The target was the thiamine biosynthesis protein ThiS from Aliidiomarina.

Target sequence: MFIYINQHAIACGSDDTLAKVIRAYCDDHQLHFDEVAVAHNDSLMPRSQWAHQRVVAEQRFSLFSAVAGG

Starting nanobody binder (both chains numbered sequentially): QVQLVESGGGLVQPGGSLRLSCVDSRSISDLYIKNWYRQAPGKERELVAALLLYGRTNYADSVKGRFTISRDNAKNTVYLQMRDLKPEDTAVYYCNLYNALTEERTPWGQGTQVTVSS

Nothing was measured, and every structure and outcome here came from computational prediction.

Trial 1 made the replacement L53->P in the binder's CDR2. Versus the template, the best design so far, this variant was predicted to be the weaker binder. Proline kept leucine's packing on target F64 and A66 and added A37 and L44, but lacked the amide hydrogen for the backbone hydrogen bond with A66. Its rigid ring may also have strained the loop.

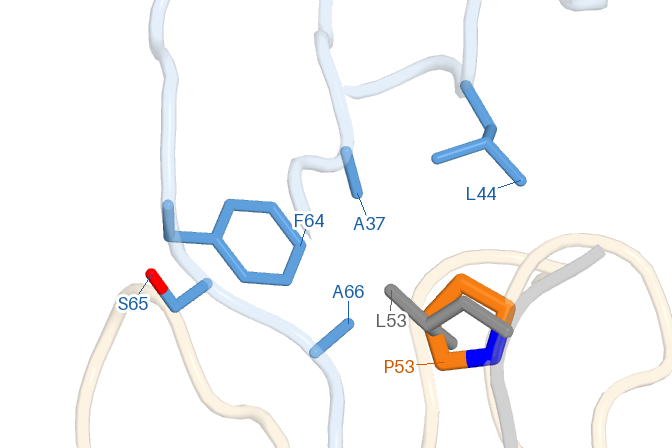
L53->P near target A37, L44, F64 and A66, with the old side chain gray, the new one orange and target residues blue. In every panel, a dashed line is a polar contact in that particular model; the text goes by what most predictions agree on, which may be fewer bonds.

In trial 2, L52->N within CDR2 strongly disfavored predicted binding. Leucine had rested against target V67, whereas the variant had no reliable pose. A polar amide was probably a poor partner for that hydrophobic side chain.

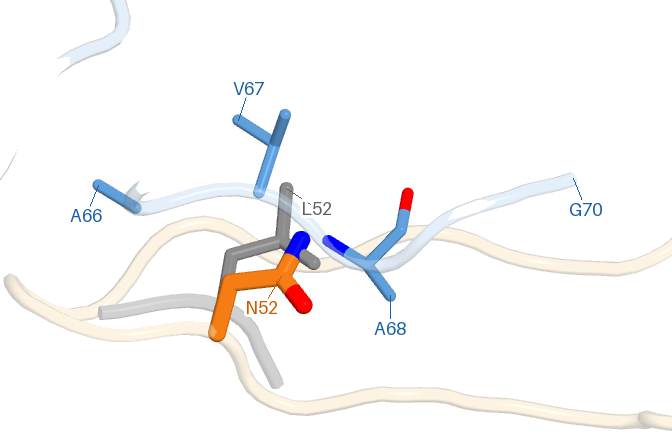
L52->N near target A66, V67 and A68.

Trial 3 flagged L53->V as probably neutral for predicted affinity. Valine still packed against target F64 and A66 but lost the backbone hydrogen bond, suggesting that this bond alone did not explain proline's result. Elsewhere, binder I33 left target V67, while binder R56 reached it. The template kept leucine.

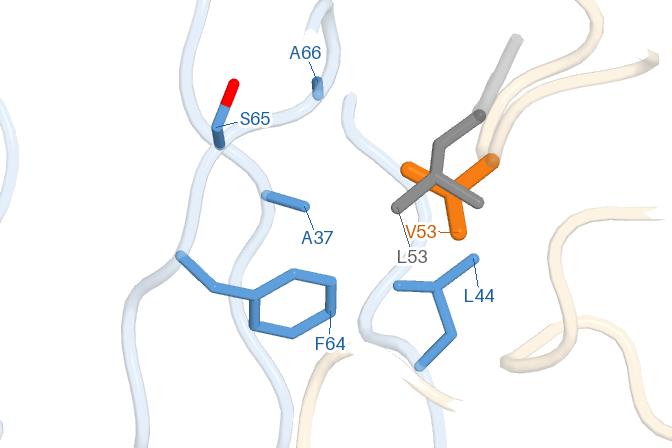
L53->V near target F64 and A66.

Trial 4 tested A100->F in CDR3, giving a much weaker predicted binder than the template. Alanine's methyl group had touched target F64. The variant could not be placed with confidence, perhaps because there was no room for another ring.

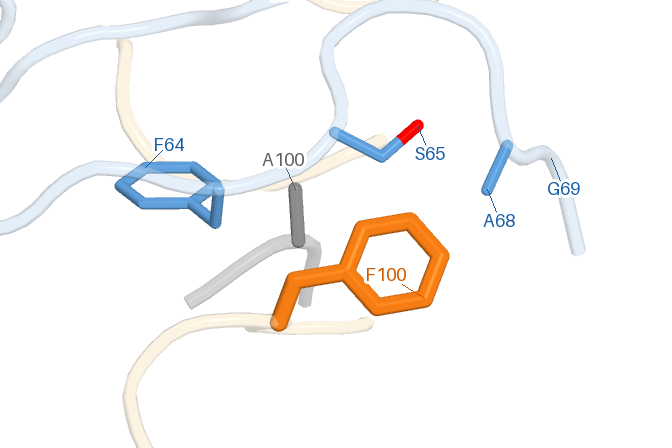
A100->F near target F64, S65 and A68.

In trial 5, L53->M, Y54->M and A100->V together strongly disfavored modelled binding and left the pose uncertain. Binder Y54, in CDR2, had packed against target A37, L44, P46, R47 and W50 and hydrogen-bonded to the backbone of V38 and M45. Methionine offered neither ring nor hydroxyl, but the replacements on either side of target F64 could also have contributed.

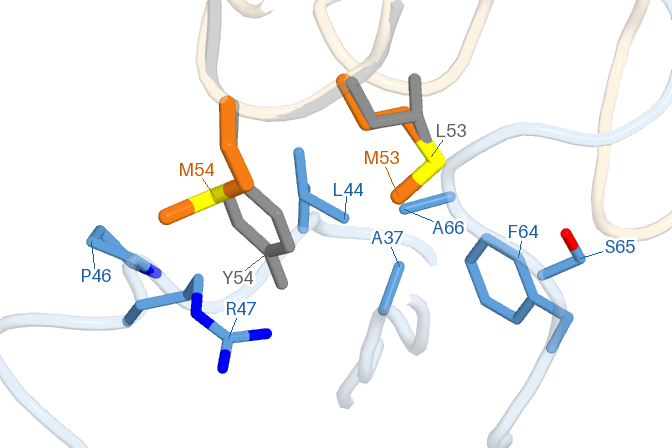
Y54->M and L53->M, laid onto the template's pose, near target A37, L44, R47 and F64.

Trial 6 flagged L31->V in CDR1 for a large predicted affinity loss. Leucine had spanned target L44 and F64. No dependable pose emerged with valine, which may have been too short to cover this hydrophobic patch.

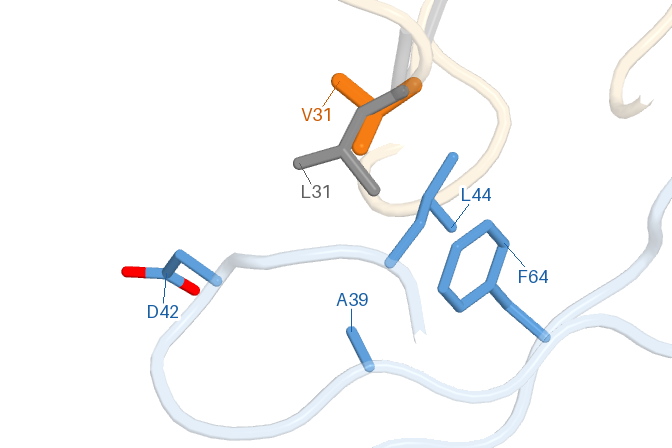
L31->V near target D42, L44 and F64.

In trial 7, the Y54->F variant was expected to bind far more weakly than the template, and its placement was unresolved. Only the hydroxyl had been removed. This suggested that tyrosine's hydrogen bonding to the target backbone at V38 and M45 mattered beyond the packing of its ring.

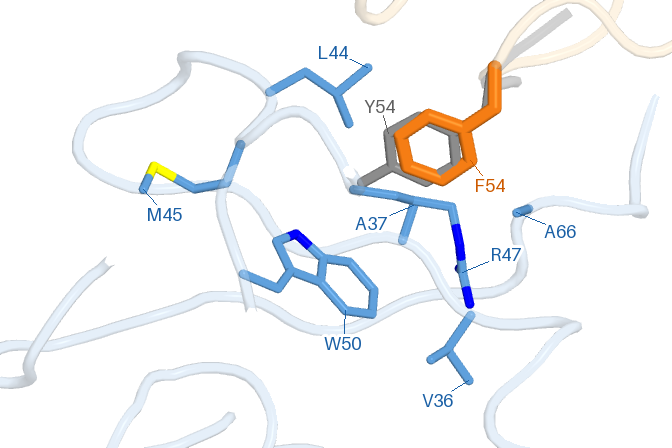
Y54->F near target A37, M45, R47 and W50.

In trial 8, Y98->N within CDR3 was computed to disfavor binding heavily. Tyrosine had lain against A68 and G69 in the target's C-terminal tail. Asparagine was shorter, but without a trustworthy pose the cause remained open.

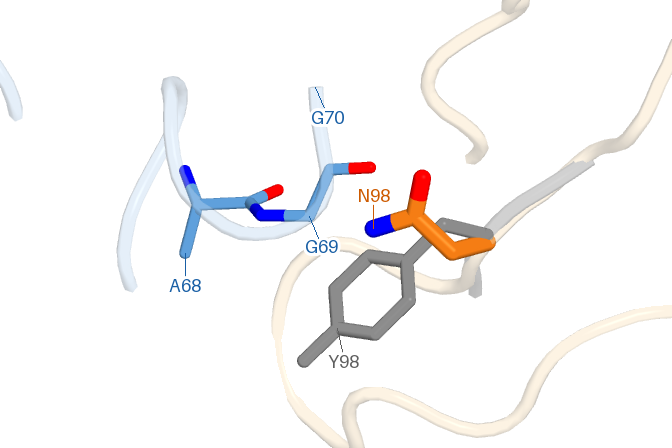
Y98->N, laid onto the template's pose, near target A68, G69 and G70.

Trial 9 combined D30->N, Y98->D and R105->E and was flagged for a steep predicted affinity loss, with no settled pose. Binder D30 had only grazed target L44, while Y98 had packed on the tail and R105 had hydrogen-bonded to the backbone of target G69. New acids may have been repelled by the nearby terminal carboxylate, though no replacement was isolated.

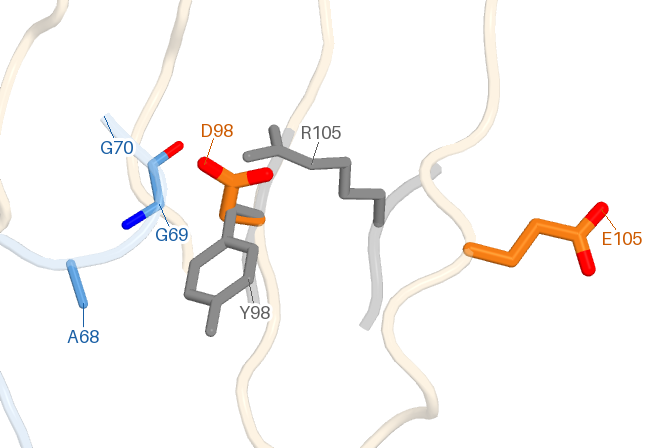
Y98->D and R105->E, laid onto the template's pose, near target A68, G69 and G70.

Trial 10 tried I33->M in CDR1, and the variant was modelled as a far weaker binder, with an uncertain pose. Isoleucine had touched target V67, but trial 3 had shed that contact without apparent cost. Its branched shape may instead have supported the binder's own surface.

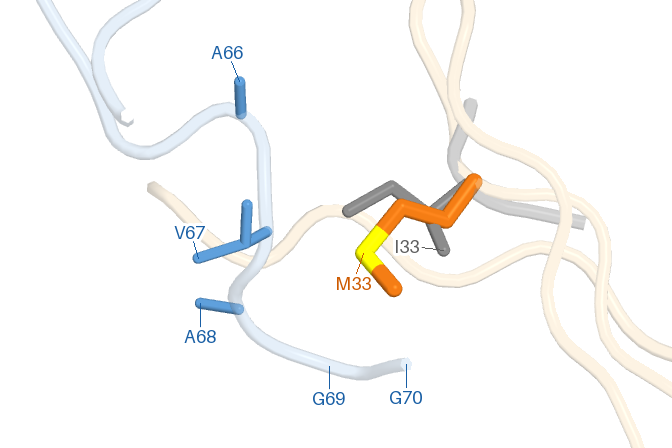
I33->M, laid onto the template's pose, near target V67, A68 and G69.

In trial 11, L53->V, Y54->F and R105->F sharply disfavored predicted binding, and no convincing complex formed. The side chains at binder positions 54 and 105 could no longer hydrogen-bond to the target backbone. Valine alone had been neutral, whereas Y54->F alone had caused a large loss and could have sufficed here.

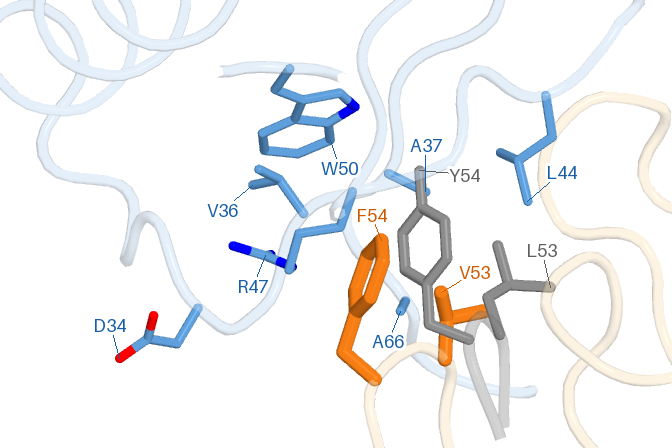
Y54->F and L53->V near target A37, L44, R47 and A66.

Trial 12 flagged L101->K in CDR3 for a predicted affinity gain. Leucine had only packed against target F64. Lysine kept that contact, reached S62 and formed a salt bridge with D42. Its hydrocarbon stem and charged tip apparently suited a hydrophobic patch bordered by an acid. This variant became the template.

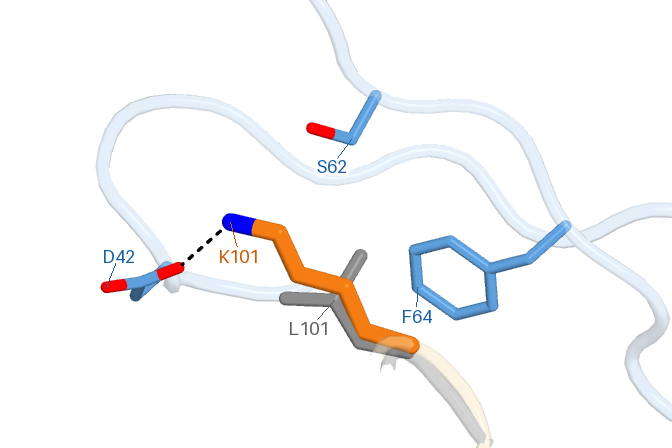
L101->K near target D42, S62 and F64.

In trial 13, the variant carrying D30->Y, Y54->W and K101->F was predicted to bind much more weakly than the new template and had no reliable pose. Phenylalanine could not form the salt bridge with target D42, tryptophan lacked the tyrosine hydroxyl, and position 30 gained bulk beside target L44. Their effects could not be separated.

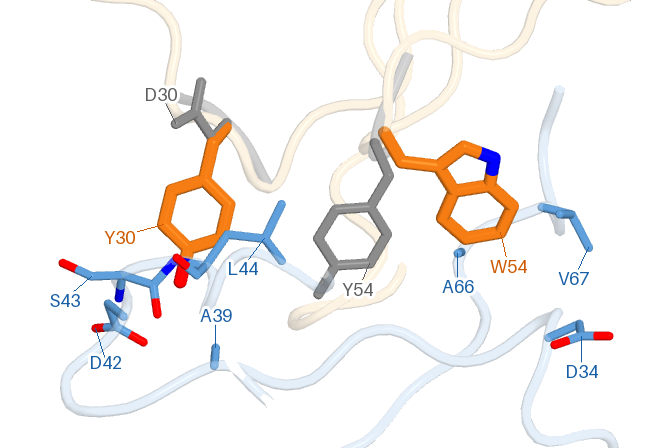
Y54->W and D30->Y, laid onto the template's pose, near target D42, L44 and A66.

In trial 14, L53->I within CDR2 strongly disfavored computed binding. Isoleucine kept the template's packing on target L44 and A66 and added A37, but lost F64 and the backbone hydrogen bond with A66. Proline and valine had both retained F64, so leaving that ring may explain the larger penalty.

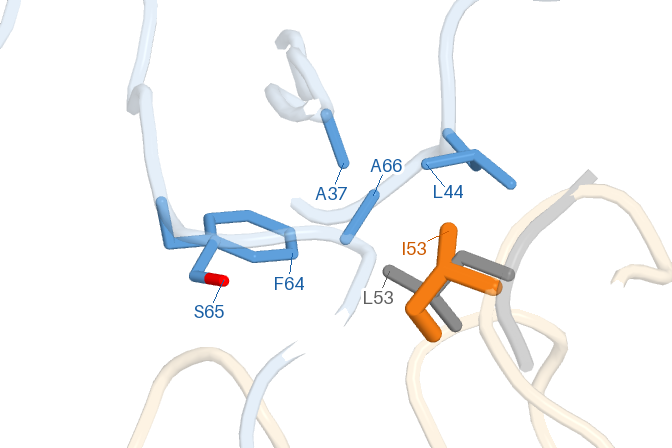
L53->I near target A37, L44, F64 and A66.

Trial 15 combined L53->M, N58->R and Y98->K and was flagged for a predicted affinity gain. Flexible methionine lost the backbone hydrogen bond but covered target A37 as well as L44, F64 and A66. In CDR2, R58 barely reached the tail, much like the asparagine before it. K98 gave up tyrosine's packing on target A68 and G69 and only brushed G70, so the ring was dispensable in this combination.

Binder N35 moved its hydrogen bond from target G69 to G70, and framework Y37 also packed against G70. Broader packing or extra positive charge near the target's C-terminus might have helped, but no single replacement could be credited. All three entered the template.

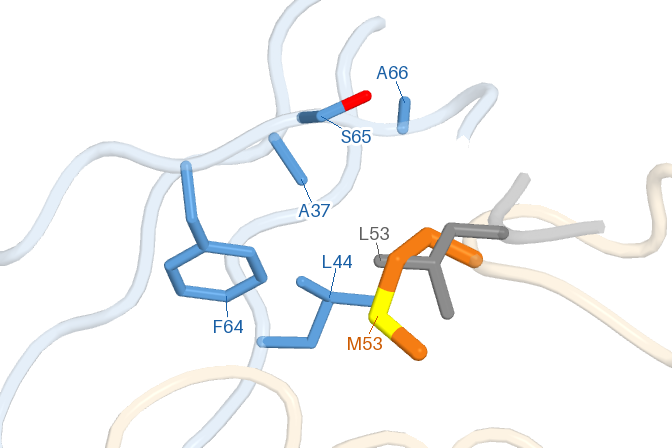
L53->M near target A37, L44, F64 and A66.

Trial 16 introduced L31->A, R56->H and R58->F, giving a far weaker predicted binder than the template, with no dependable placement. Binder L31 had packed on target D42 and F64. Binder R56 had hydrogen-bonded to the backbone of target D34 and touched V67, despite lying near the like-charged R47. Shortening either was a plausible cause, while the cost of changing the lightly engaged R58 was unknown.

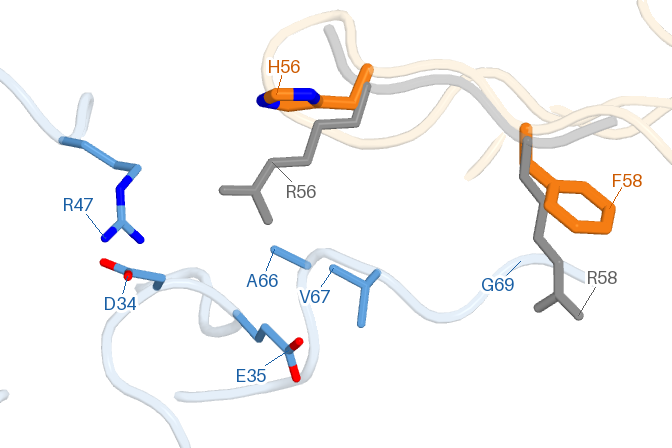
R56->H and R58->F, laid onto the template's pose, near target D34, R47 and V67.

In trial 17, N35->D within CDR1 was predicted to disfavor binding severely. Asparagine had packed on target G70 and hydrogen-bonded to its backbone, whereas aspartate scarcely touched it. Binder L47 and L52 also lost contact with target G69 and A68, respectively. Exchanging a hydrogen-bond donor for a negative charge probably unsettled the tail.

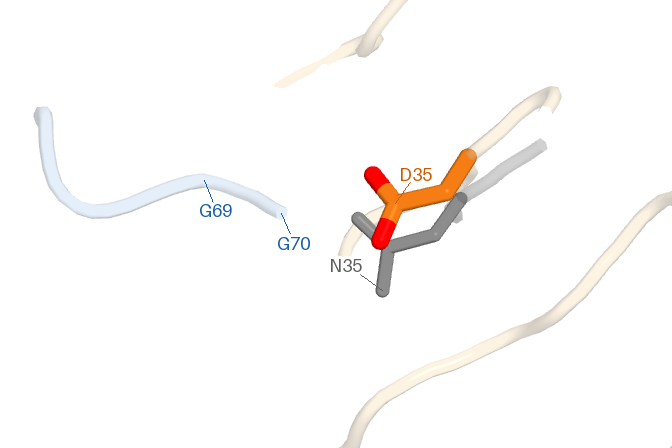
N35->D near target G69 and G70.

Trial 18 flagged A50->Y in CDR2 for a large predicted affinity loss. Alanine had only skimmed target G69 and G70. Tyrosine packed on G69, and binder K101 regained contact with target F64, but binder L47 and L52 again lost G69 and A68. The bulky ring may have displaced the tail.

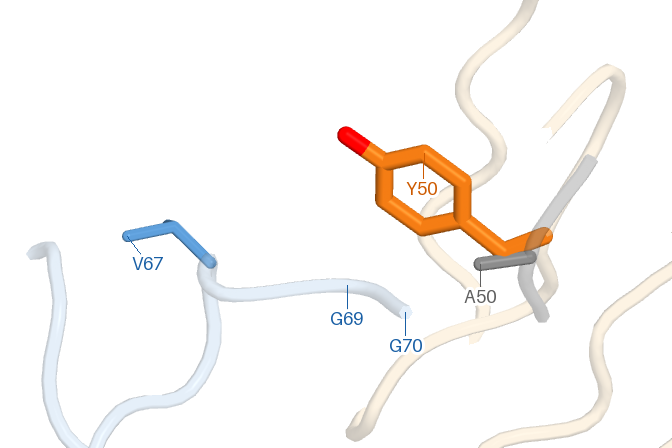
A50->Y near target V67, G69 and G70.

The best design was the template from trial 15, carrying L53->M, N58->R, Y98->K and L101->K. It had a confidently modelled interface and was predicted to bind far better than the start.

Final sequence: QVQLVESGGGLVQPGGSLRLSCVDSRSISDLYIKNWYRQAPGKERELVAALLMYGRTRYADSVKGRFTISRDNAKNTVYLQMRDLKPEDTAVYYCNLKNAKTEERTPWGQGTQVTVSS

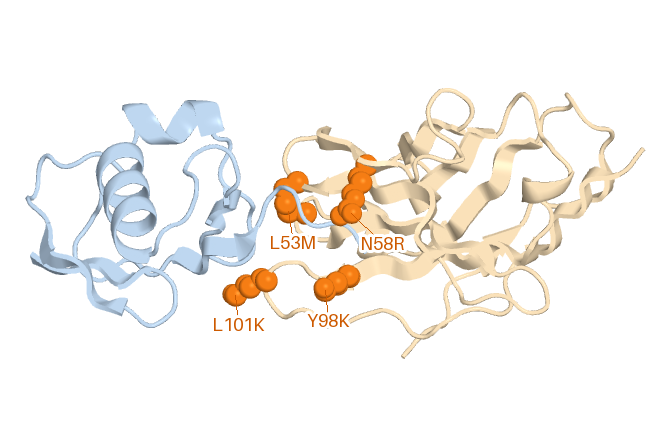
The whole final complex, with the target pale blue, the binder pale orange and side chains that differ from the start as orange spheres.

The predictions favored hydrophobic cover for the target's surface around L44 and F64: leucine at binder position 31, a small alanine at 100, and a residue at 53 that reached F64, methionine in the best design. They favored tyrosine at 54, with its hydroxyl available to the target backbone, and lysine at 101 to pair with target D42.

Along the target's tail, they favored binder L52 against V67, a hydrogen-bond donor such as N35 beside G70, and retention of I33. Binder R56 and R105 supplied backbone hydrogen bonds, though neither was tested alone, and R58 and K98 were favored only together with M53. The changes to avoid were new acids near the tail, large rings at 50 or 100, a shorter residue at 31, a polar one at 52, proline or isoleucine at 53, and loss of the hydroxyl at 54.